Designing a minibinder against a clostridial DUF951 protein

Our target is a DUF951 domain-containing protein from Clostridia, shown here as what may be a single domain: MGERLKYEVGDIVKLKKPHPCGSHEWKILRVGADFRLECTGCGHQVMMARPLVEKSTRGLRKPEEIPENGPQKLGK

The site brings together a target loop from Leu15 to Pro20, strand residues including Trp26 and His44 through Ala49, and helical residues including Leu52 and Lys55.

We start from this 76-residue minibinder: SRAARYREFFRRYPDAVERIARRNRSREFRRLVRRALREGSERLFREAFWWFMVMLEGYEGLLPAAARRRARRLAQ

The predicted pose of the binder on its target:
């Protein structure tokens, strides 16, 4: 609720405003006083100060999980 | 077109662009705006305005209320 979010490299942050490509979601490439974010829809990268990221976040989730034991479909 | 309106906004409010660029240490943002103005690209203007609005919402005391209000109208 008023808790600080824990951002980790690889997490997906959803921003309030969608990028012009249509995506709201950004992969976190670097965490710190400045973040580097990569749009999941088009690959565009931006650098944002941490306070801006925290204020703009509408959601934070882990990247798609790679299942531990292989629901990769082995269609080879 | 929206790109023409974004162009007009950036040309009319150069102080806003400058404040955003300095606040975020954003060579990327300044370079993007300059390129958009130079090339006239609708895509680049959409990118620049999106980034501007994200920063504007995150840095609430950055611009006068009138400039903020006009930017929000353009975002509609």
């Amino acid at each position: 609720m008023g808790e600080r979010l824990k951002y980790e490299v690889g997490d997906i942050v959803k921003l309030k405003k969608p990028h012009p490509c249509g995506s709201h979601e950004w992969k976190i490439l670097r965490v710190g006083a400045d973040f580097r974010l990569e749009c999941t829809g088009c690959g565009h990268q931006v650098m944002m100060a941490r306070p801006l990221v925290e204020k703009s976040t509408r959601g934070l989730r882990k990247p798609e999980e790679i299942p531990e034991n292989g629901p990769q479909k082995l269609g080879k | 077109s929206r790109a023409a309106r974004y162009r007009e906004f950036f040309r009319r409010y150069p102080d806003a662009v400058e404040r955003i660029a300095r606040r975020n240490r954003s060579r990327e943002f300044r370079r993007l705006v300059r390129r958009a103005l130079r090339e006239g690209s609708e895509r680049l203007f959409r990118e620049a305005f999106w980034w501007f609005m994200v920063m504007l919402e995150g840095y609430e005391g950055l611009l006068p209320a009138a400039a903020r209000r006009r930017a929000r109208r353009l975002a509609q």

Its fourth helix supplies most of the contacts. Each trial alters the working design, meaning the best one so far. Every structure and outcome we discuss is computed, and nothing rests on a binding measurement.

We begin with Trp51→Asp/Glu57→Asp. Binder Trp51, in helix 4, rests on target Val46, while Glu57, in the following loop, forms a salt bridge with target Lys17. The pair comes out behind in the prediction, with no reliable placement on the target. Lost hydrophobic surface or a shorter acidic arm could be responsible.

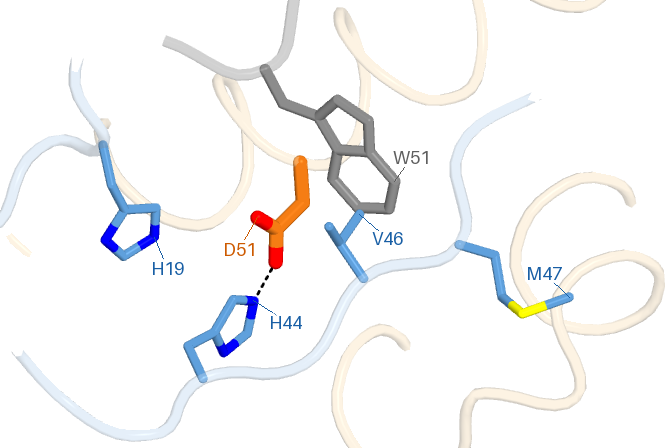
Trp51→Asp near target Val46 and Met47, with the old side chain gray, the new one orange and target residues blue. Here and below, any dashes link polar atoms that lie close in one sampled model; some don't hold up in repeat predictions, and the text doesn't count them.

Next is Glu28→Phe/Arg46→Asn/Glu47→Tyr. Binder Glu28, in helix 3, pairs with target Arg36. In helix 4, Arg46 lies against target Pro20, and Glu47 hydrogen-bonds to target His19 and His44. This variant comes out far behind, without a convincing complex. Removing several polar interactions together may be too costly.

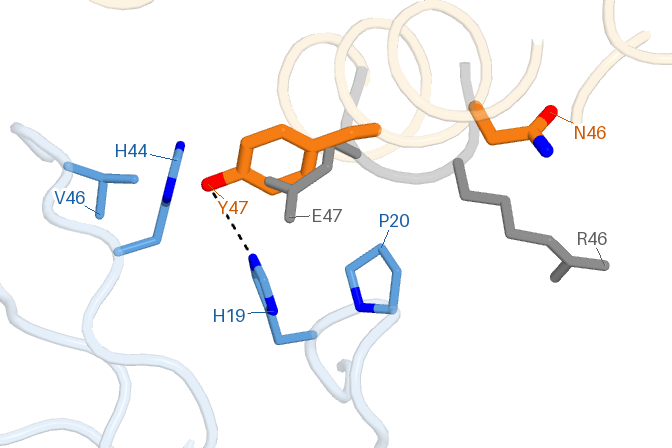
Glu47→Tyr/Arg46→Asn near target His19, Pro20 and His44.

Now consider Trp50→Ile. This helix 4 tryptophan touches target His19, Pro20, Trp26, Val46 and Met48, and hydrogen-bonds to the target backbone at Lys17 and Pro18. The prediction puts the variant far behind and cannot place it reliably. Isoleucine is hydrophobic too, but presumably cannot replace the broad ring or its hydrogen-bond donor.

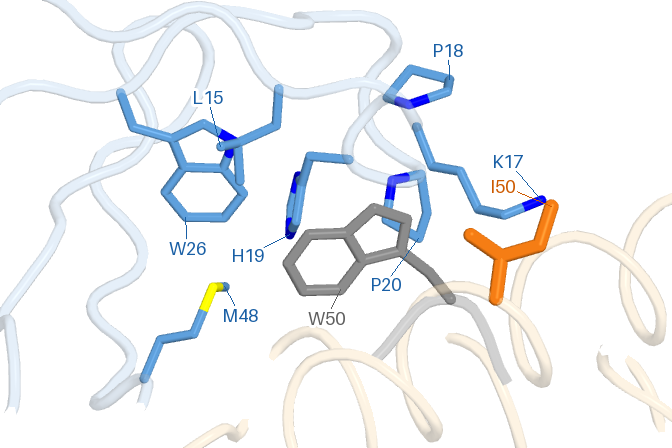
Trp50→Ile among target His19, Pro20 and Trp26.

Asn24→Ala alters a helix 2 residue that only grazes target Met47, Ala49 and Leu52. It comes out ahead and becomes the working design. Alanine makes no lasting contact, and binder Trp50 loses its packing against target Met48, so the contacts do not explain the gain. Alanine's preference for helices may contribute.

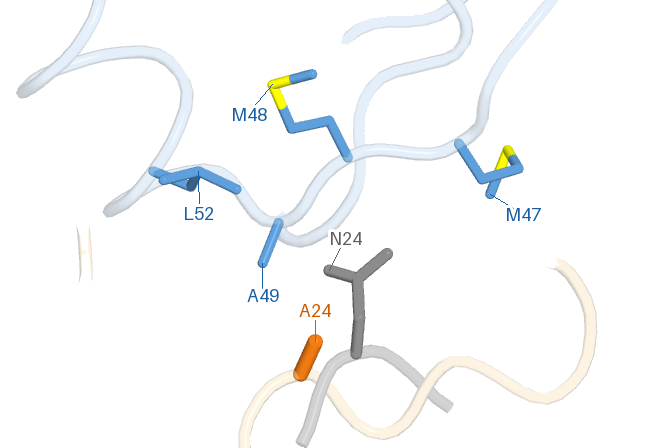
Asn24→Ala beside target Met47, Ala49 and Leu52.

Then we have Glu28→Trp/Val54→Tyr/Tyr59→Trp. Binder Glu28 now hydrogen-bonds to the backbone of target Met47. Val54, in helix 4, sits against target Lys17, Met48 and Leu52, and the binder's loop residue Tyr59 also touches that leucine. The trio lands far behind, with no dependable arrangement. Three larger side chains may crowd the interface.

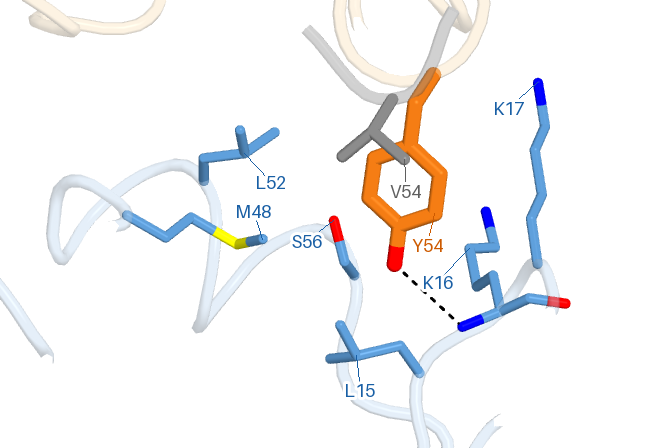
Val54→Tyr near target Lys17, Met48 and Leu52.

Val54→Asp changes that same valine alone. It comes out far behind in the prediction, and the binder's position is uncertain. Burying a charge against the target's nonpolar Met48 and Leu52 is probably unfavorable.

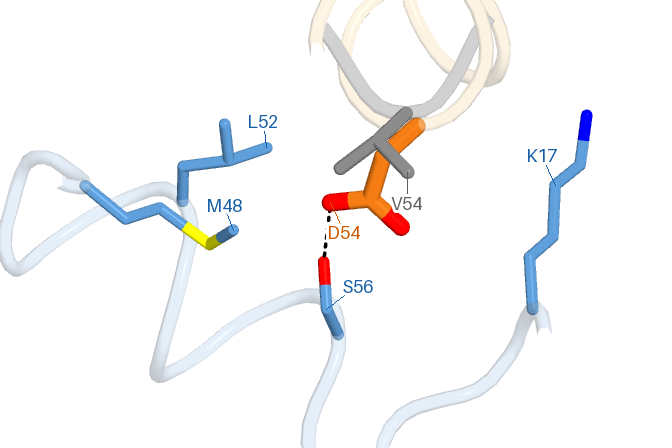
Val54→Asp facing target Lys17, Met48 and Leu52.

Glu47→Pro replaces the binder's partner for target His19 and His44. The result falls far behind, with no trustworthy complex. Proline removes the hydrogen-bonding carboxylate and may also distort helix 4.

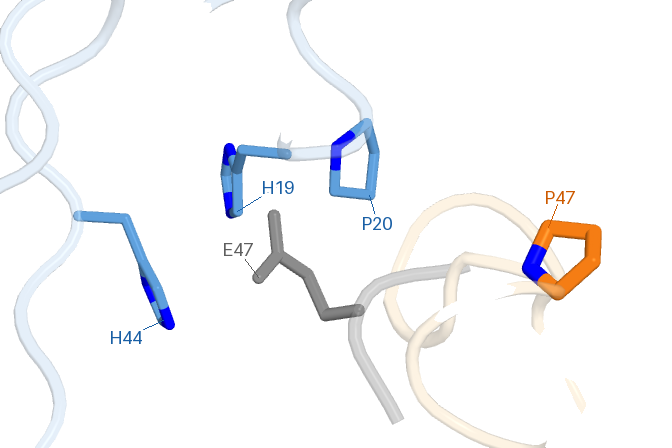
Glu47→Pro, overlaid on the earlier pose, near target His19 and His44.

With Val54→Trp we return to the contact with target Lys17, Met48 and Leu52. This one comes out far behind and lacks a reliable fit. Taken with the aspartate result, it suggests that both size and polarity matter here.

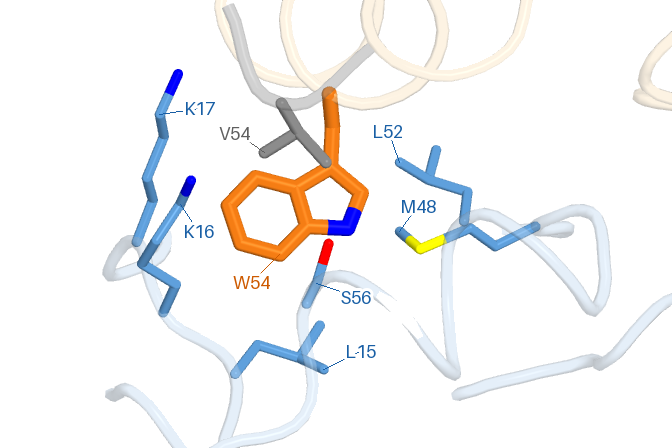
Val54→Trp beside target Lys17, Met48 and Leu52.

In Arg46→Asn/Glu47→Gln/Glu57→Met, the old residues respectively engage target Pro20, the two target histidines, and target Lys16 and Lys17. The prediction leaves this combination far behind, with no clear placement. Glutamine can still hydrogen-bond, so charge may matter, although three charges disappear at once.

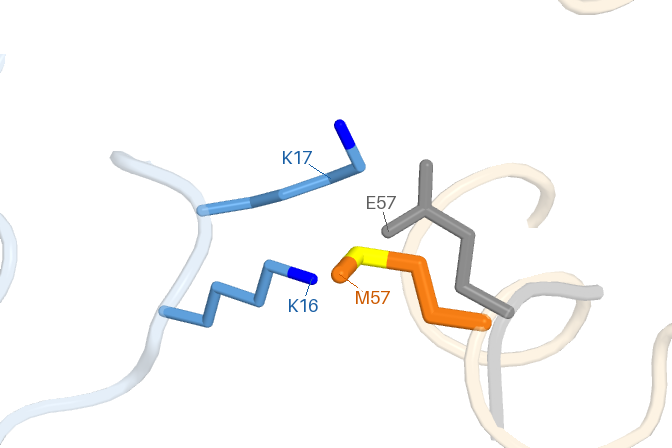
Glu57→Met, overlaid on the earlier pose, near target Lys16 and Lys17.

Take Glu28→Leu/Met53→Ile. Binder Glu28 hydrogen-bonds to the target's Met47 backbone, and Met53, in helix 4, leans on target Lys17. Together the changes come out far behind. No convincing complex forms, perhaps because the hydrogen bond goes, or because branched isoleucine lacks methionine's reach.

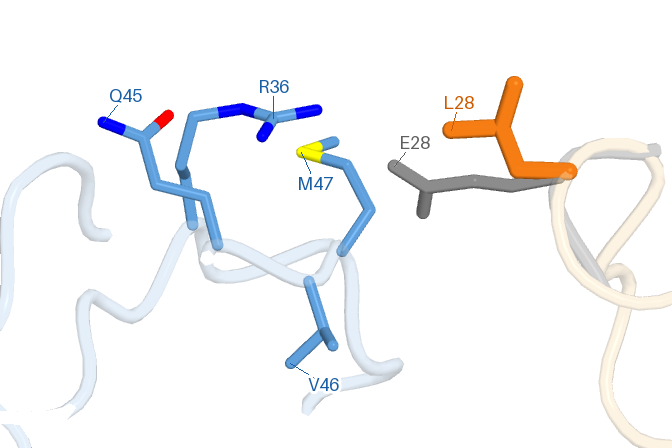
Glu28→Leu, overlaid on the earlier pose, near target Arg36 and Met47.

Glu47→Arg reverses the charge facing target His19 and His44. It ends up far behind in the prediction, without a settled position. Arginine is longer and donates hydrogen bonds, whereas these histidines seem to prefer an acidic acceptor.

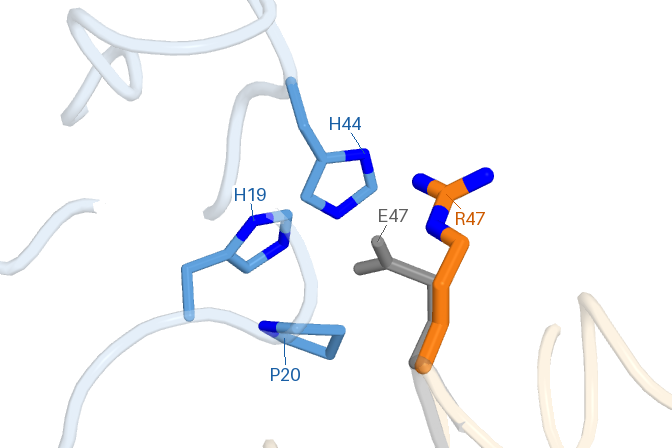
Glu47→Arg, overlaid on the earlier pose, beside target His19 and His44.

Our next trial is Trp51→Arg/Met55→Asn, both in helix 4. The tryptophan rests on target Val46, and the methionine brushes target Leu52. This pair comes out behind. Arginine keeps the valine contact and hydrogen-bonds to the target's Met47 backbone, while asparagine still only brushes the leucine. Binder Trp50 gains packing against target Pro18, but binder Glu47 loses packing against target His44. The new hydrogen bond may not repay the lost nonpolar surface.

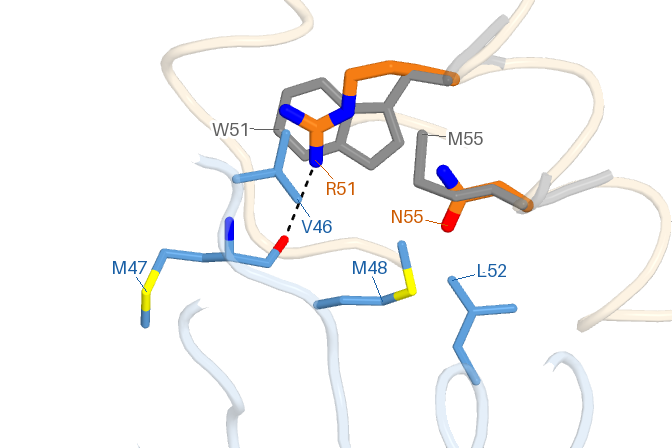
Trp51→Arg/Met55→Asn near target Val46, Met47 and Leu52.

Met53→His swaps the flexible chain lying against target Lys17 for a polar ring. In the prediction it comes out behind. Histidine finds no steady partner, and binder Glu57 loses its packing and salt bridge with that lysine. Methionine may have helped hold the lysine in place.

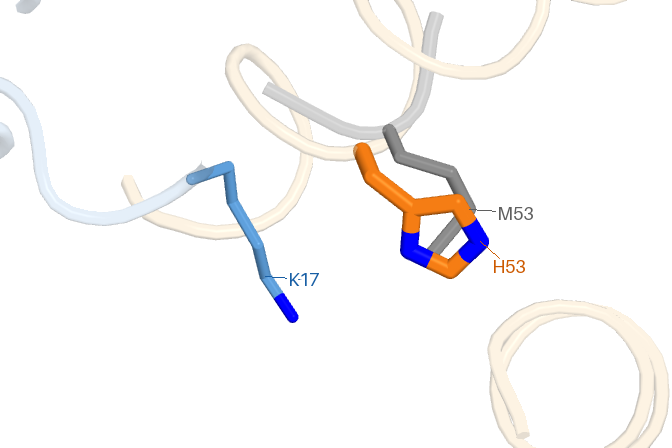
Met53→His beside target Lys17.

Glu47→Arg/Glu57→Arg replaces the acids that meet the target's histidine pair and its Lys16 and Lys17. The variant comes out far behind and cannot be placed with confidence. The first change already did that alone, so repulsion from the lysines is plausible but unproven.

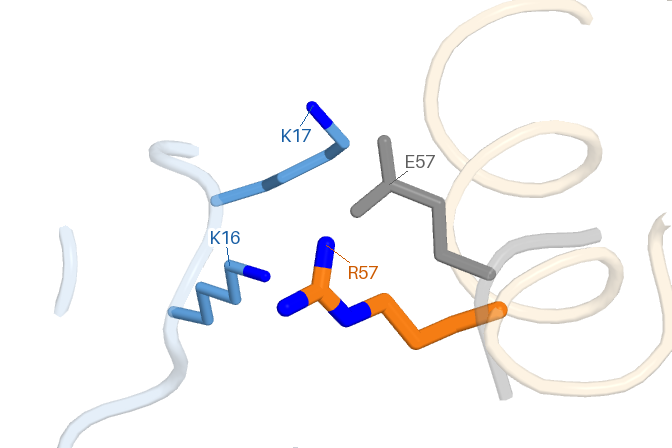
Glu57→Arg, overlaid on the earlier pose, facing target Lys16 and Lys17.

Now we turn to Tyr59→Val/Ala75→Glu. Binder Tyr59 touches target Leu52, while Ala75, in helix 5, has no regular partner. The prediction puts this pair ahead, and both changes join the working design. Valine just grazes target Lys55, and Glu75 forms a salt bridge with target Lys17. Binder Glu57 leaves that lysine to lie against target Lys16, and binder Trp50 regains target Met48. Giving the neighboring lysines an acid each may help, though neither change is tested alone.

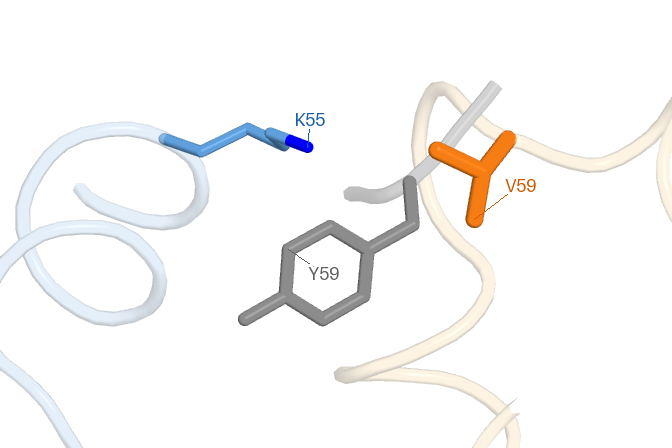
Tyr59→Val near target Lys55, with the old binder overlaid on the new pose.

In Ser26→Gly/Trp51→Tyr/Arg70→Leu, only the tryptophan starts with a steady contact, on target Val46. Ser26 lies in a binder loop and Arg70 in helix 5. The set comes out ahead, and we carry all three forward. Tyrosine hydrogen-bonds to the target's Met47 backbone and settles against target Met48 and Leu52, while glycine and leucine make no lasting contact. Binder Ala24 now touches target Leu52 and binder Glu28 lies against target Met47, although binder Trp50 loses some packing. A smaller aromatic ring with a hydroxyl plausibly suits this spot, but the other changes may help indirectly.

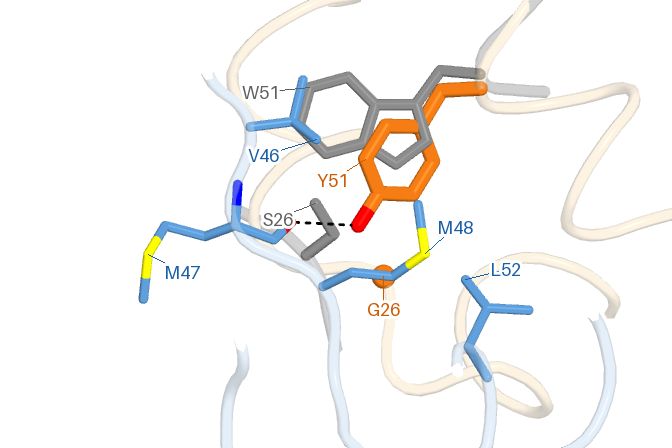
Trp51→Tyr/Ser26→Gly with target Val46, Met47, Met48 and Leu52.

Next comes Glu28→Tyr/Arg46→Asn/Val54→Ile. The glutamate lies against target Val46 and Met47, the arginine against target Pro20, and the valine against target Lys17, Met48 and Leu52. The variant comes out about level, so the working design stays. Tyrosine keeps the packing and hydrogen-bonds to the target's Gln45 backbone, asparagine scarcely reaches the proline, and isoleucine loses target Met48. Binder Met53 gains target Lys17 as binder Trp50 loses target Val46. Gains and losses may simply cancel.

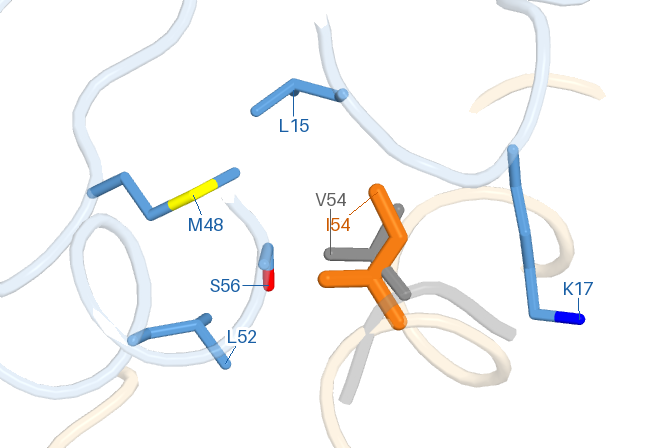
Val54→Ile among target Lys17, Met48 and Leu52.

Glu47→Tyr/Val54→His/Met55→Asp alters the binder's histidine partner, its valine against target Met48, and a methionine that now touches target Leu52 and makes a backbone hydrogen bond to target Lys55. The prediction places it far behind, with no credible fit. Losing the carboxylate while putting polar groups on a nonpolar patch is a likely reason.

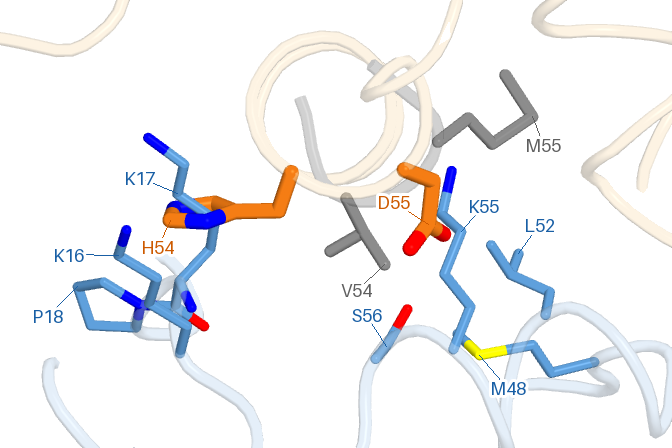
Val54→His/Met55→Asp, overlaid on the earlier pose, near target Met48, Leu52 and Lys55.

Consider Ala24→Asn/Arg27→Pro/Tyr51→Glu. Binder Ala24 touches target Leu52, Arg27 in helix 3 has no steady partner, and binder Tyr51 engages target Met47, Met48 and Leu52. This trio comes out far behind. Asparagine keeps the leucine contact and hydrogen-bonds to the target's Ala49 backbone, and binder Arg25 pairs with target Asp34. However, neither proline nor the new glutamate holds a contact, and binder Glu28 and Val54 lose some packing. The missing ring, or proline straining its helix, may outweigh the added bonds.

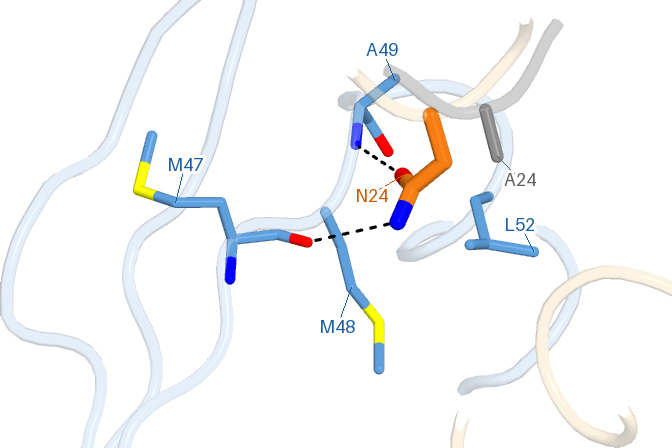
Ala24→Asn near target Ala49 and Leu52, with the old binder overlaid on the new pose.

The best design overall carries Asn24→Ala/Ser26→Gly/Trp51→Tyr/Tyr59→Val/Arg70→Leu/Ala75→Glu. It comes out far ahead of the start in the prediction, with a confidently modelled interface. Here is its sequence: SRAARYREFFRRYPDAVERIARRARGREFRRLVRRALREGSERLFREAFWYFMVMLEGVEGLLPAAARRLARRLEQ

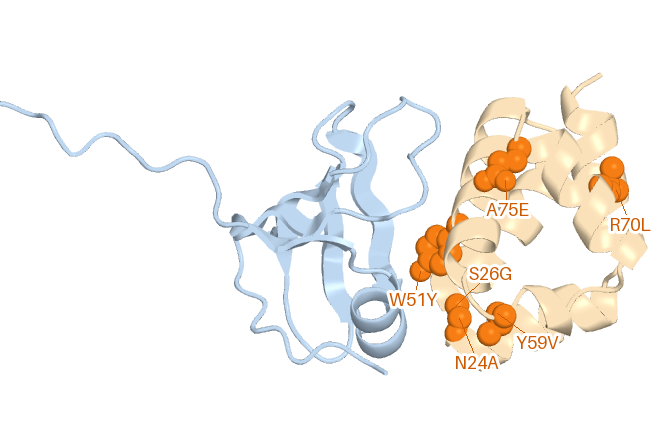
The final complex, with the target pale blue, the binder pale orange and side chains that differ from the start as orange spheres.

So what does this target want from a binder? The predictions favor a helix presenting glutamate at 47 to target His19 and His44, tryptophan at 50 to the loop around target Pro20, and a compact nonpolar residue at 54, valine or perhaps isoleucine, beside target Leu52. Single changes also favor alanine over asparagine at binder position 24, and methionine over histidine at 53.

With less certainty, because the changes came in groups, they favor tyrosine at binder position 51 and methionine at 55 on the nonpolar patch, with glutamates at 57 and 75 facing target Lys16, Arg58 and Lys17. They argue against removing the acid at binder position 47, shrinking the tryptophan at 50, putting charge at 51 or 54, or forcing a large ring into 54.